The target is a DUF2470 domain-containing protein from Longimonas sp.

Target sequence: MSFTSAAPRIINHMNEDHADALRLYVRAFSDAVPNGPVRMTGINADTMTLHLASSDTTVRIPFDPPLESADDAHMRLVQMVQEARATLDEQSTSPS

Starting binder, a nanobody numbered sequentially along its chain: EVQLVESGGGLVQAGGSLRLSCVASGIVRSLDAMAWYRQPPGNERDWVATIYLTGTKYADSVKGRFTVSRDNAKNTLYLQMNSLEPEDTATYYCWDLLRNIWGQGTLVTVSS

All structures and binding outcomes here come from computation, and none has been measured.

Binder Leu53 (CDR2) rests against target His13 and His74, while in CDR3 Leu98 touches target His18, Val78 and Val81, and Arg99 touches His18. Is L53S+L98E+R99K predicted to bind better than, worse than or the same as the starting design, our first incumbent?

Far worse. No reliable pose emerges. Placing a charge against two valines is a plausible cause, though the edits cannot be separated.

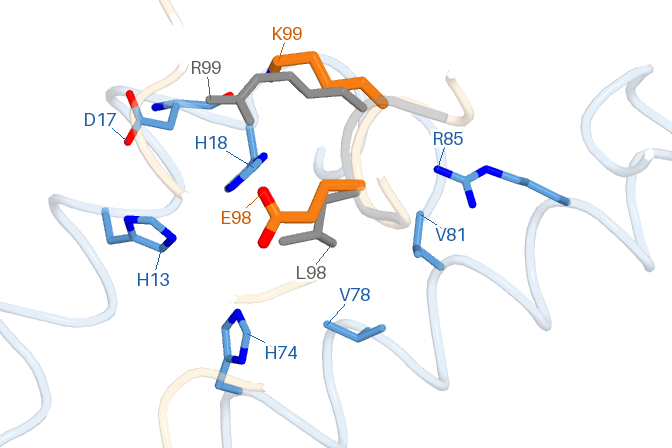
L98E and R99K, overlaid on the incumbent's pose near target His18, Val78 and Val81, with old side chains gray, new ones orange and target residues blue. Only one of the repeated predictions is pictured each time, with dashes for its possible hydrogen bonds; only those that persist from model to model count as bonds in the text.

Binder Arg29 (CDR1) forms salt bridges with target Glu16 and Asp17, Tyr52 (CDR2) lies against target His74, Met75 and Val78, and Asn100 (CDR3) meets target Arg85. Would you rate R29K+Y52P+N100D positive, negative or null for predicted affinity?

Strongly negative, most likely, with no dependable placement of the binder. Lysine preserves the charge, so losing the tyrosine ring is the more obvious suspect.

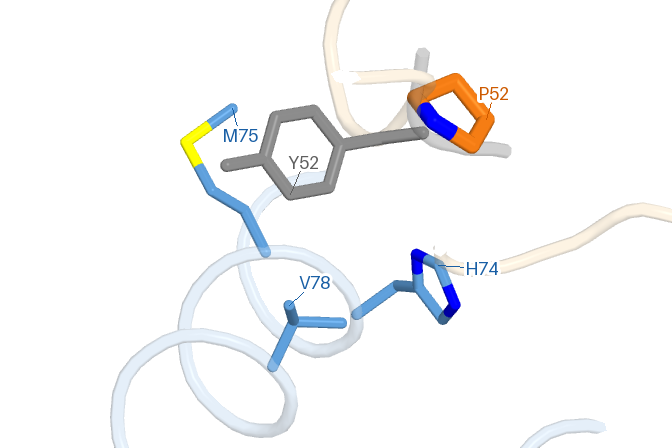
Y52P, overlaid on the incumbent's pose beside target His74, Met75 and Val78.

Binder Leu97 (CDR3) touches target Val78 and hydrogen-bonds through its backbone to target Arg85, while binder Arg99 leans on target His18. Does L97S+R99L affect predicted binding?

It seems to: binding weakens greatly, and the pose becomes uncertain. Serine may offer Val78 too little nonpolar surface, but R99L could also contribute.

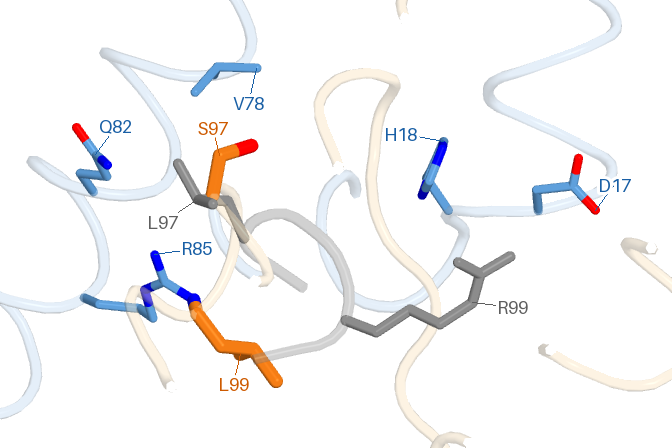
L97S and R99L with target His18, Val78 and Arg85.

Besides touching target His13 and His74, binder Leu53 makes a backbone hydrogen bond to His74. Where does L53Q land relative to the incumbent in predicted binding?

Below it, without a trustworthy pose. Glutamine is more polar and flexible, and probably sits less snugly against the histidine rings.

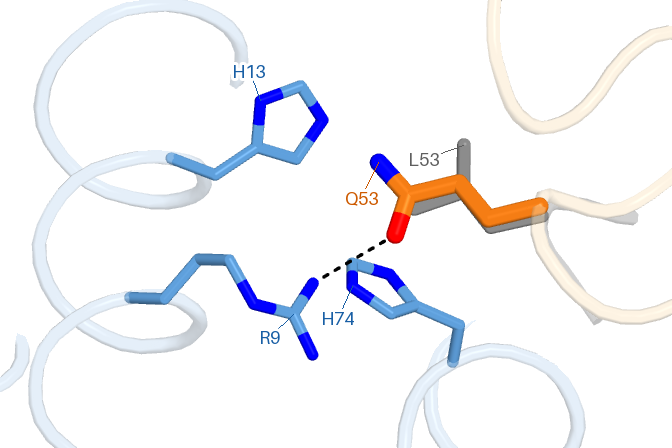
L53Q near target Arg9, His13 and His74.

Binder Arg29 pairs its charge with target Glu16 and Asp17. True or false: R29Y changes predicted binding very little?

True. Tyr29 lies against the same acidic residues without the salt bridges, suggesting that surface contact can substitute for charge here. The incumbent stays, keeping Arg29.

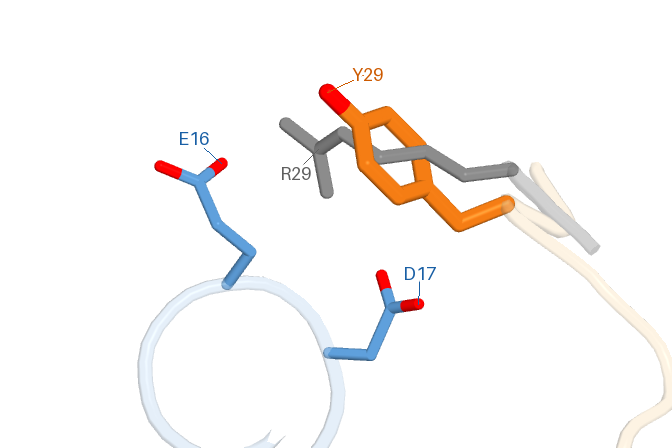
R29Y beside target Glu16 and Asp17.

Binder Tyr52 spans target His74, Met75 and Val78. Is Y52P alone expected to bind better than, worse than or the same as the incumbent?

Far worse, and the complex cannot be modelled with confidence. Proline removes the broad aromatic face and constrains the backbone. This edit alone could account for the earlier R29K+Y52P+N100D result.

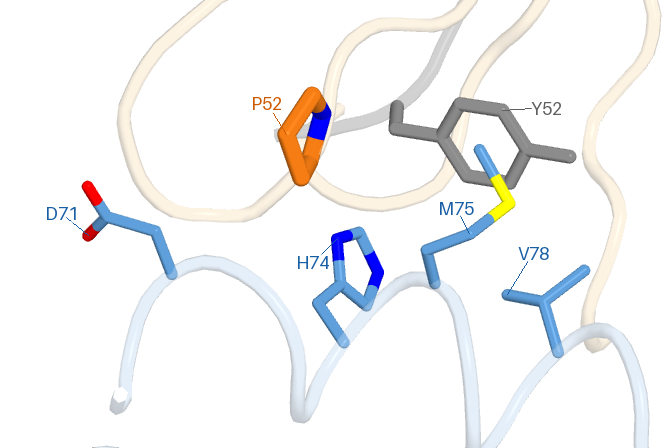
Y52P with target Asp71, His74, Met75 and Val78.

Binder Tyr52 covers that same helical patch, and binder Arg99 touches target His18. How would you rate Y52A+R99Y for predicted affinity?

Very negative, most likely. No convincing pose is found. Alanine presumably leaves the patch uncovered, although the effect of Tyr99 is not isolated.

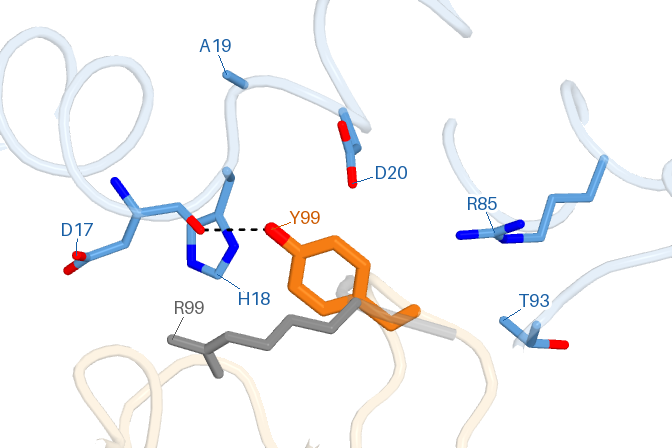
R99Y near target Asp17, His18 and Arg85.

Binder Asp32 (CDR1) hydrogen-bonds to target His13 and His18, while binder Tyr52 and Leu53 both contact target His74. Does D32H+Y52T+L53V alter modelled binding?

Apparently so: it weakens sharply, leaving no reliable pose. The mutant gives up a carboxylate suited to histidine partners and shrinks two packing side chains, and any of these changes might be responsible.

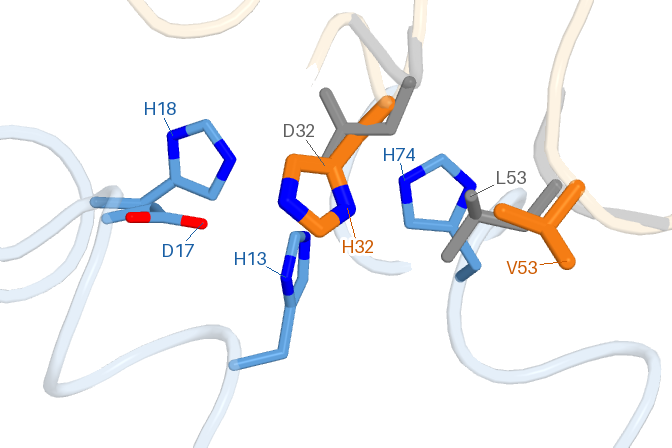
D32H and L53V, overlaid on the incumbent's pose near target His13, His18 and His74.

In the binder's CDR2, Leu53 touches target His13 and His74, Thr54 hydrogen-bonds to the backbone of target Asp71, and Lys57 rests on target Met75. Where does the prediction place L53H+T54N+K57S?

Far below the incumbent, with the binder's position unresolved. Changing three contacts together may unseat the loop.

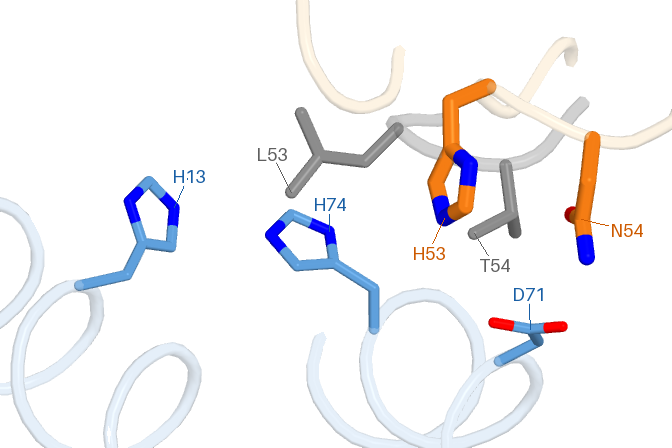
L53H and T54N with target His13, Asp71 and His74.

Binder Leu98 sits against target His18, Val78 and Val81, its backbone bonded to target Arg85. True or false: L98W makes little difference to predicted binding?

False; binding improves, and this mutant becomes the incumbent. Trp98 keeps those contacts, reaches target Met14, Ala21 and Leu77, and adds a hydrogen bond to His18. The larger ring appears to fill a mostly nonpolar pocket that leucine only partly occupied. That evidently outweighs losing binder Leu97's backbone bond to Arg85 and binder Arg99's contact with His18.

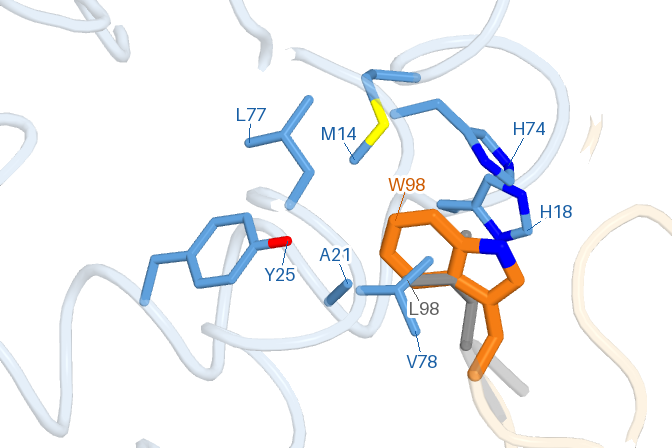
L98W among target Met14, His18, Ala21, Leu77 and Val78.

Binder Trp98 now occupies that pocket, and binder Lys57 touches target Met75. Is K57M+W98I predicted to be better than, worse than or the same as the incumbent?

Far worse; no credible pose remains. Isoleucine lacks tryptophan's reach and hydrogen-bond donor, which probably matters, though K57M may share the blame.

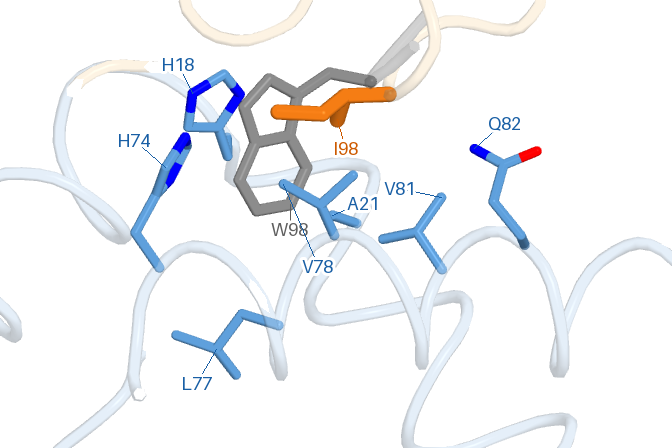
W98I near target His18, Leu77, Val78 and Val81.

In the incumbent, binder Thr54 only grazes target Asp71, Lys57 rests on target Met75, and Trp98 fills the pocket. Is T54Q+K57G+W98M positive, negative or null for computed affinity?

Negative, most likely. Gln54 packs against Asp71 and binder Leu97 regains its bond to target Arg85, but Gly57 makes no lasting contact and binder Leu53 leaves target His13. Met98 loses target Ala21, Leu77 and the hydrogen bond to His18, so poorer pocket filling may contribute.

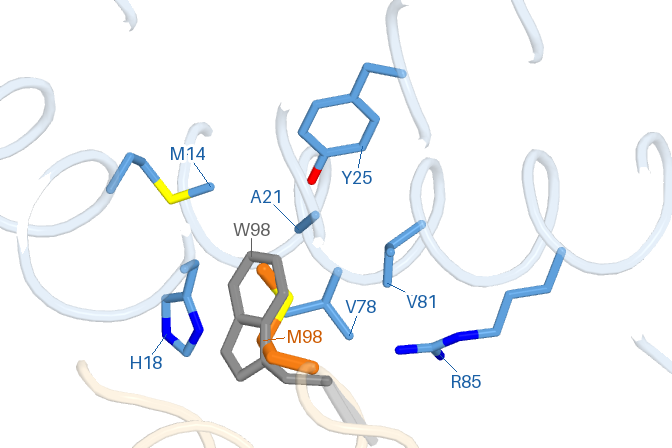
W98M with target Met14, His18, Ala21, Val78 and Val81.

Binder Thr54 and Arg99 only brush target Asp71 and Arg85, respectively. Does T54R+R99I affect predicted binding?

It seems to: binding improves, and both edits join the incumbent. Arg54 packs against Asp71 and forms a salt bridge with it, while Ile99 remains marginal. The new charge pair is the likelier explanation, but neither edit is tested alone.

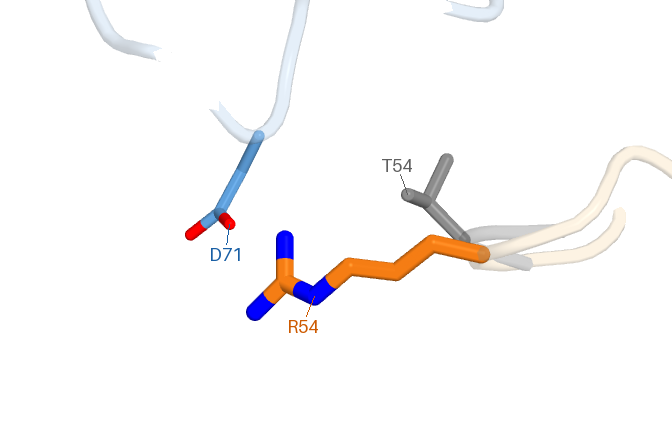
T54R beside target Asp71.

Binder Ser30 (CDR1) skims target Asp17, Lys57 now just brushes target Met75, and Leu97 touches target Val78 and Gln82. Where does S30G+K57N+L97V land in predicted binding?

Above the incumbent, so all three edits carry forward. Gly30 has no steady contact and Asn57 stays peripheral. Val97 keeps both partners and restores the backbone bond to target Arg85, while binder Asp32 shifts its packing from target His74 to His18. Smaller side chains may let the loops settle better, though no single edit can be credited.

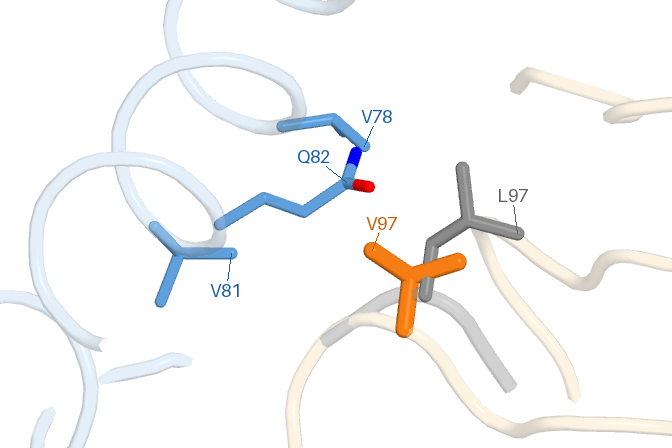
L97V with target Val78, Val81 and Gln82.

Binder Tyr52 covers target His74, Met75 and Val78, Trp98 fills the pocket, and Ile99 has no steady partner. True or false: Y52N+W98F+I99L leaves predicted binding nearly unchanged?

False; it deteriorates severely, and the pose is no longer reliable. Both large aromatic contacts shrink at once, and phenylalanine cannot donate tryptophan's hydrogen bond, so either loss could matter.

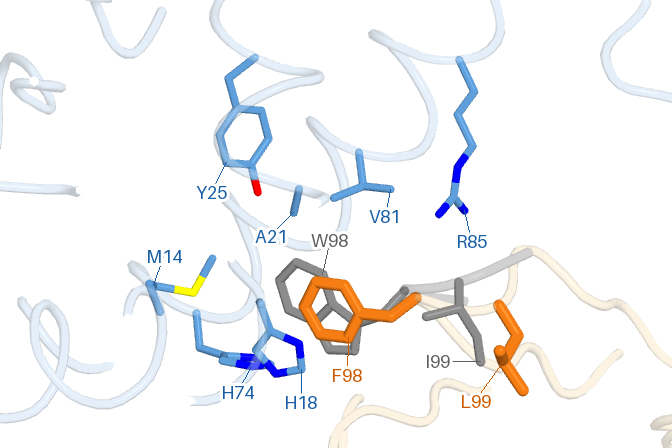
W98F and I99L near target Met14, His18, Val81 and Arg85.

Binder Leu53 still lies against target His13 and His74. Is L53H modelled as better than, worse than or the same as the incumbent?

Worse. Yet His53 keeps these contacts and adds a hydrogen bond to His74, while binder Arg29 trades contact with target His18 for a salt bridge to Asp17. The contacts do not explain the decline; perhaps burying a polar ring costs more than its bond returns.

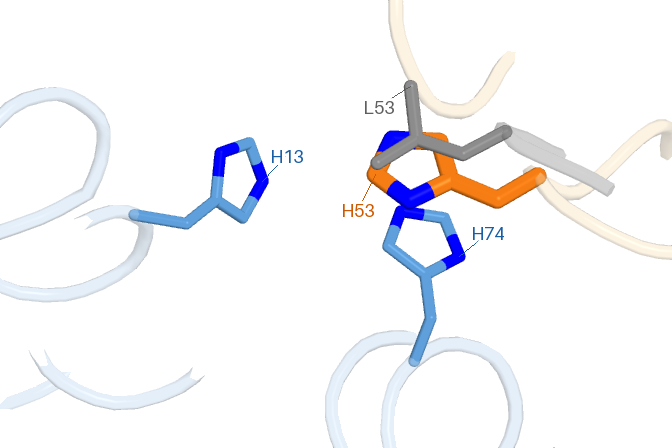
L53H beside target His13 and His74.

Binder Tyr52 and Leu53 flank target His74, and binder Arg54 pairs with target Asp71. How would you rate Y52W+L53K+R54K for expected affinity?

Heavily negative, most likely, with no dependable pose. Tryptophan may crowd the helix, or Lys53 may put charge where leucine fits best; the combined edits leave this open.

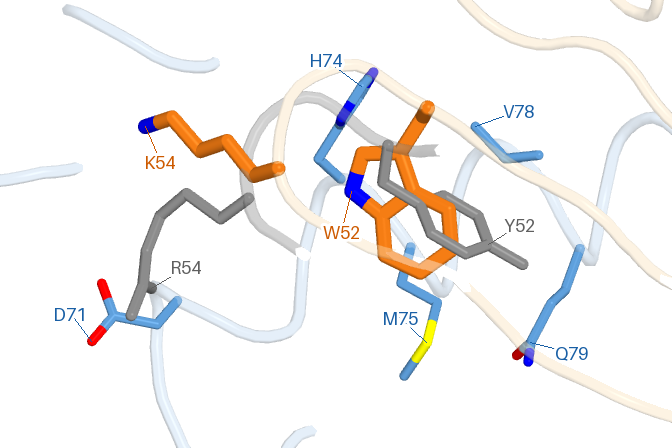
Y52W and R54K near target Asp71, His74, Met75 and Val78.

Binder Asp32 hydrogen-bonds to target His13, His18 and His74, and Trp95 (CDR3) rests on target Gln82. Does D32Q+W95S affect predicted binding?

It seems to: binding weakens greatly. Gln32 loses the bonds and only grazes His18 and His74, Ser95 has no steady contact, and binder Arg29 and Arg54 lose packing. New hydrogen bonds from binder Tyr37 and Thr50 to target Gln82, and from binder Tyr52 to target Gln79, do not compensate. The histidine cluster may need a short, charged acceptor, though losing Trp95 could also be costly.

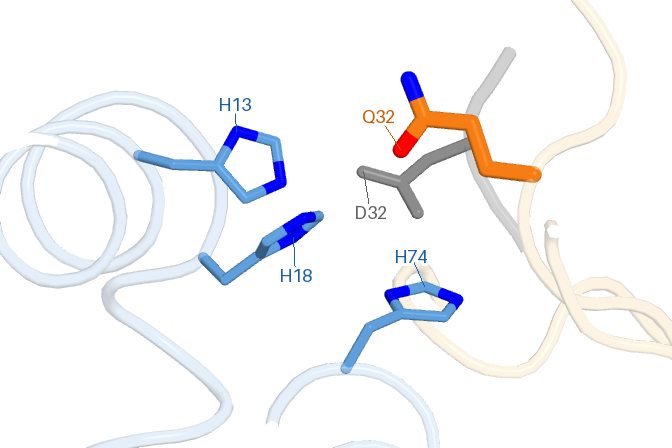
D32Q with target His13, His18 and His74.

The best design overall carries S30G+T54R+K57N+L97V+L98W+R99I. It is predicted to bind far better than the start, with a confidently modelled interface.

Final sequence: EVQLVESGGGLVQAGGSLRLSCVASGIVRGLDAMAWYRQPPGNERDWVATIYLRGTNYADSVKGRFTVSRDNAKNTLYLQMNSLEPEDTATYYCWDVWINIWGQGTLVTVSS

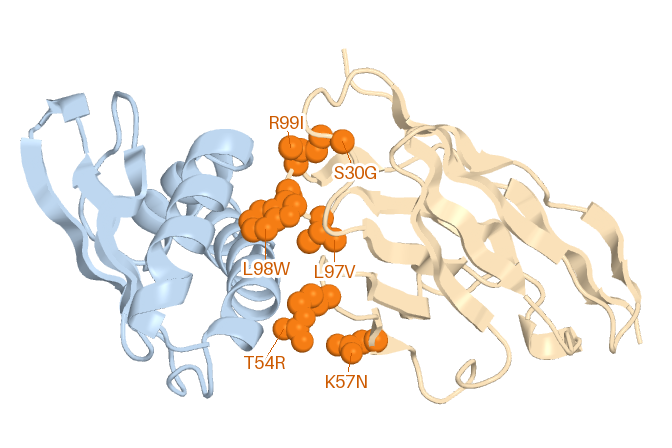
The final complex, with the target pale blue, the binder pale orange and side chains that differ from the start as orange spheres.

The predictions favor tryptophan at binder position 98, filling the target pocket of Met14, His18, Ala21, Leu77, Val78 and Val81 and hydrogen-bonding to His18. They favor keeping binder Tyr52 across target His74, Met75 and Val78, and nonpolar Leu53 against target His13 and His74. With less certainty, since these positions change only alongside others, they favor binder Asp32 among the target histidines, Arg54 opposite target Asp71, Trp95 on target Gln82, and a compact nonpolar Val97 whose backbone bonds to target Arg85. Binder position 29 accepts arginine or tyrosine, and positions 30, 57 and 99 end up making little contact. The changes to avoid, by these predictions, are replacing Tyr52, putting polar residues at 53 and shrinking Trp98.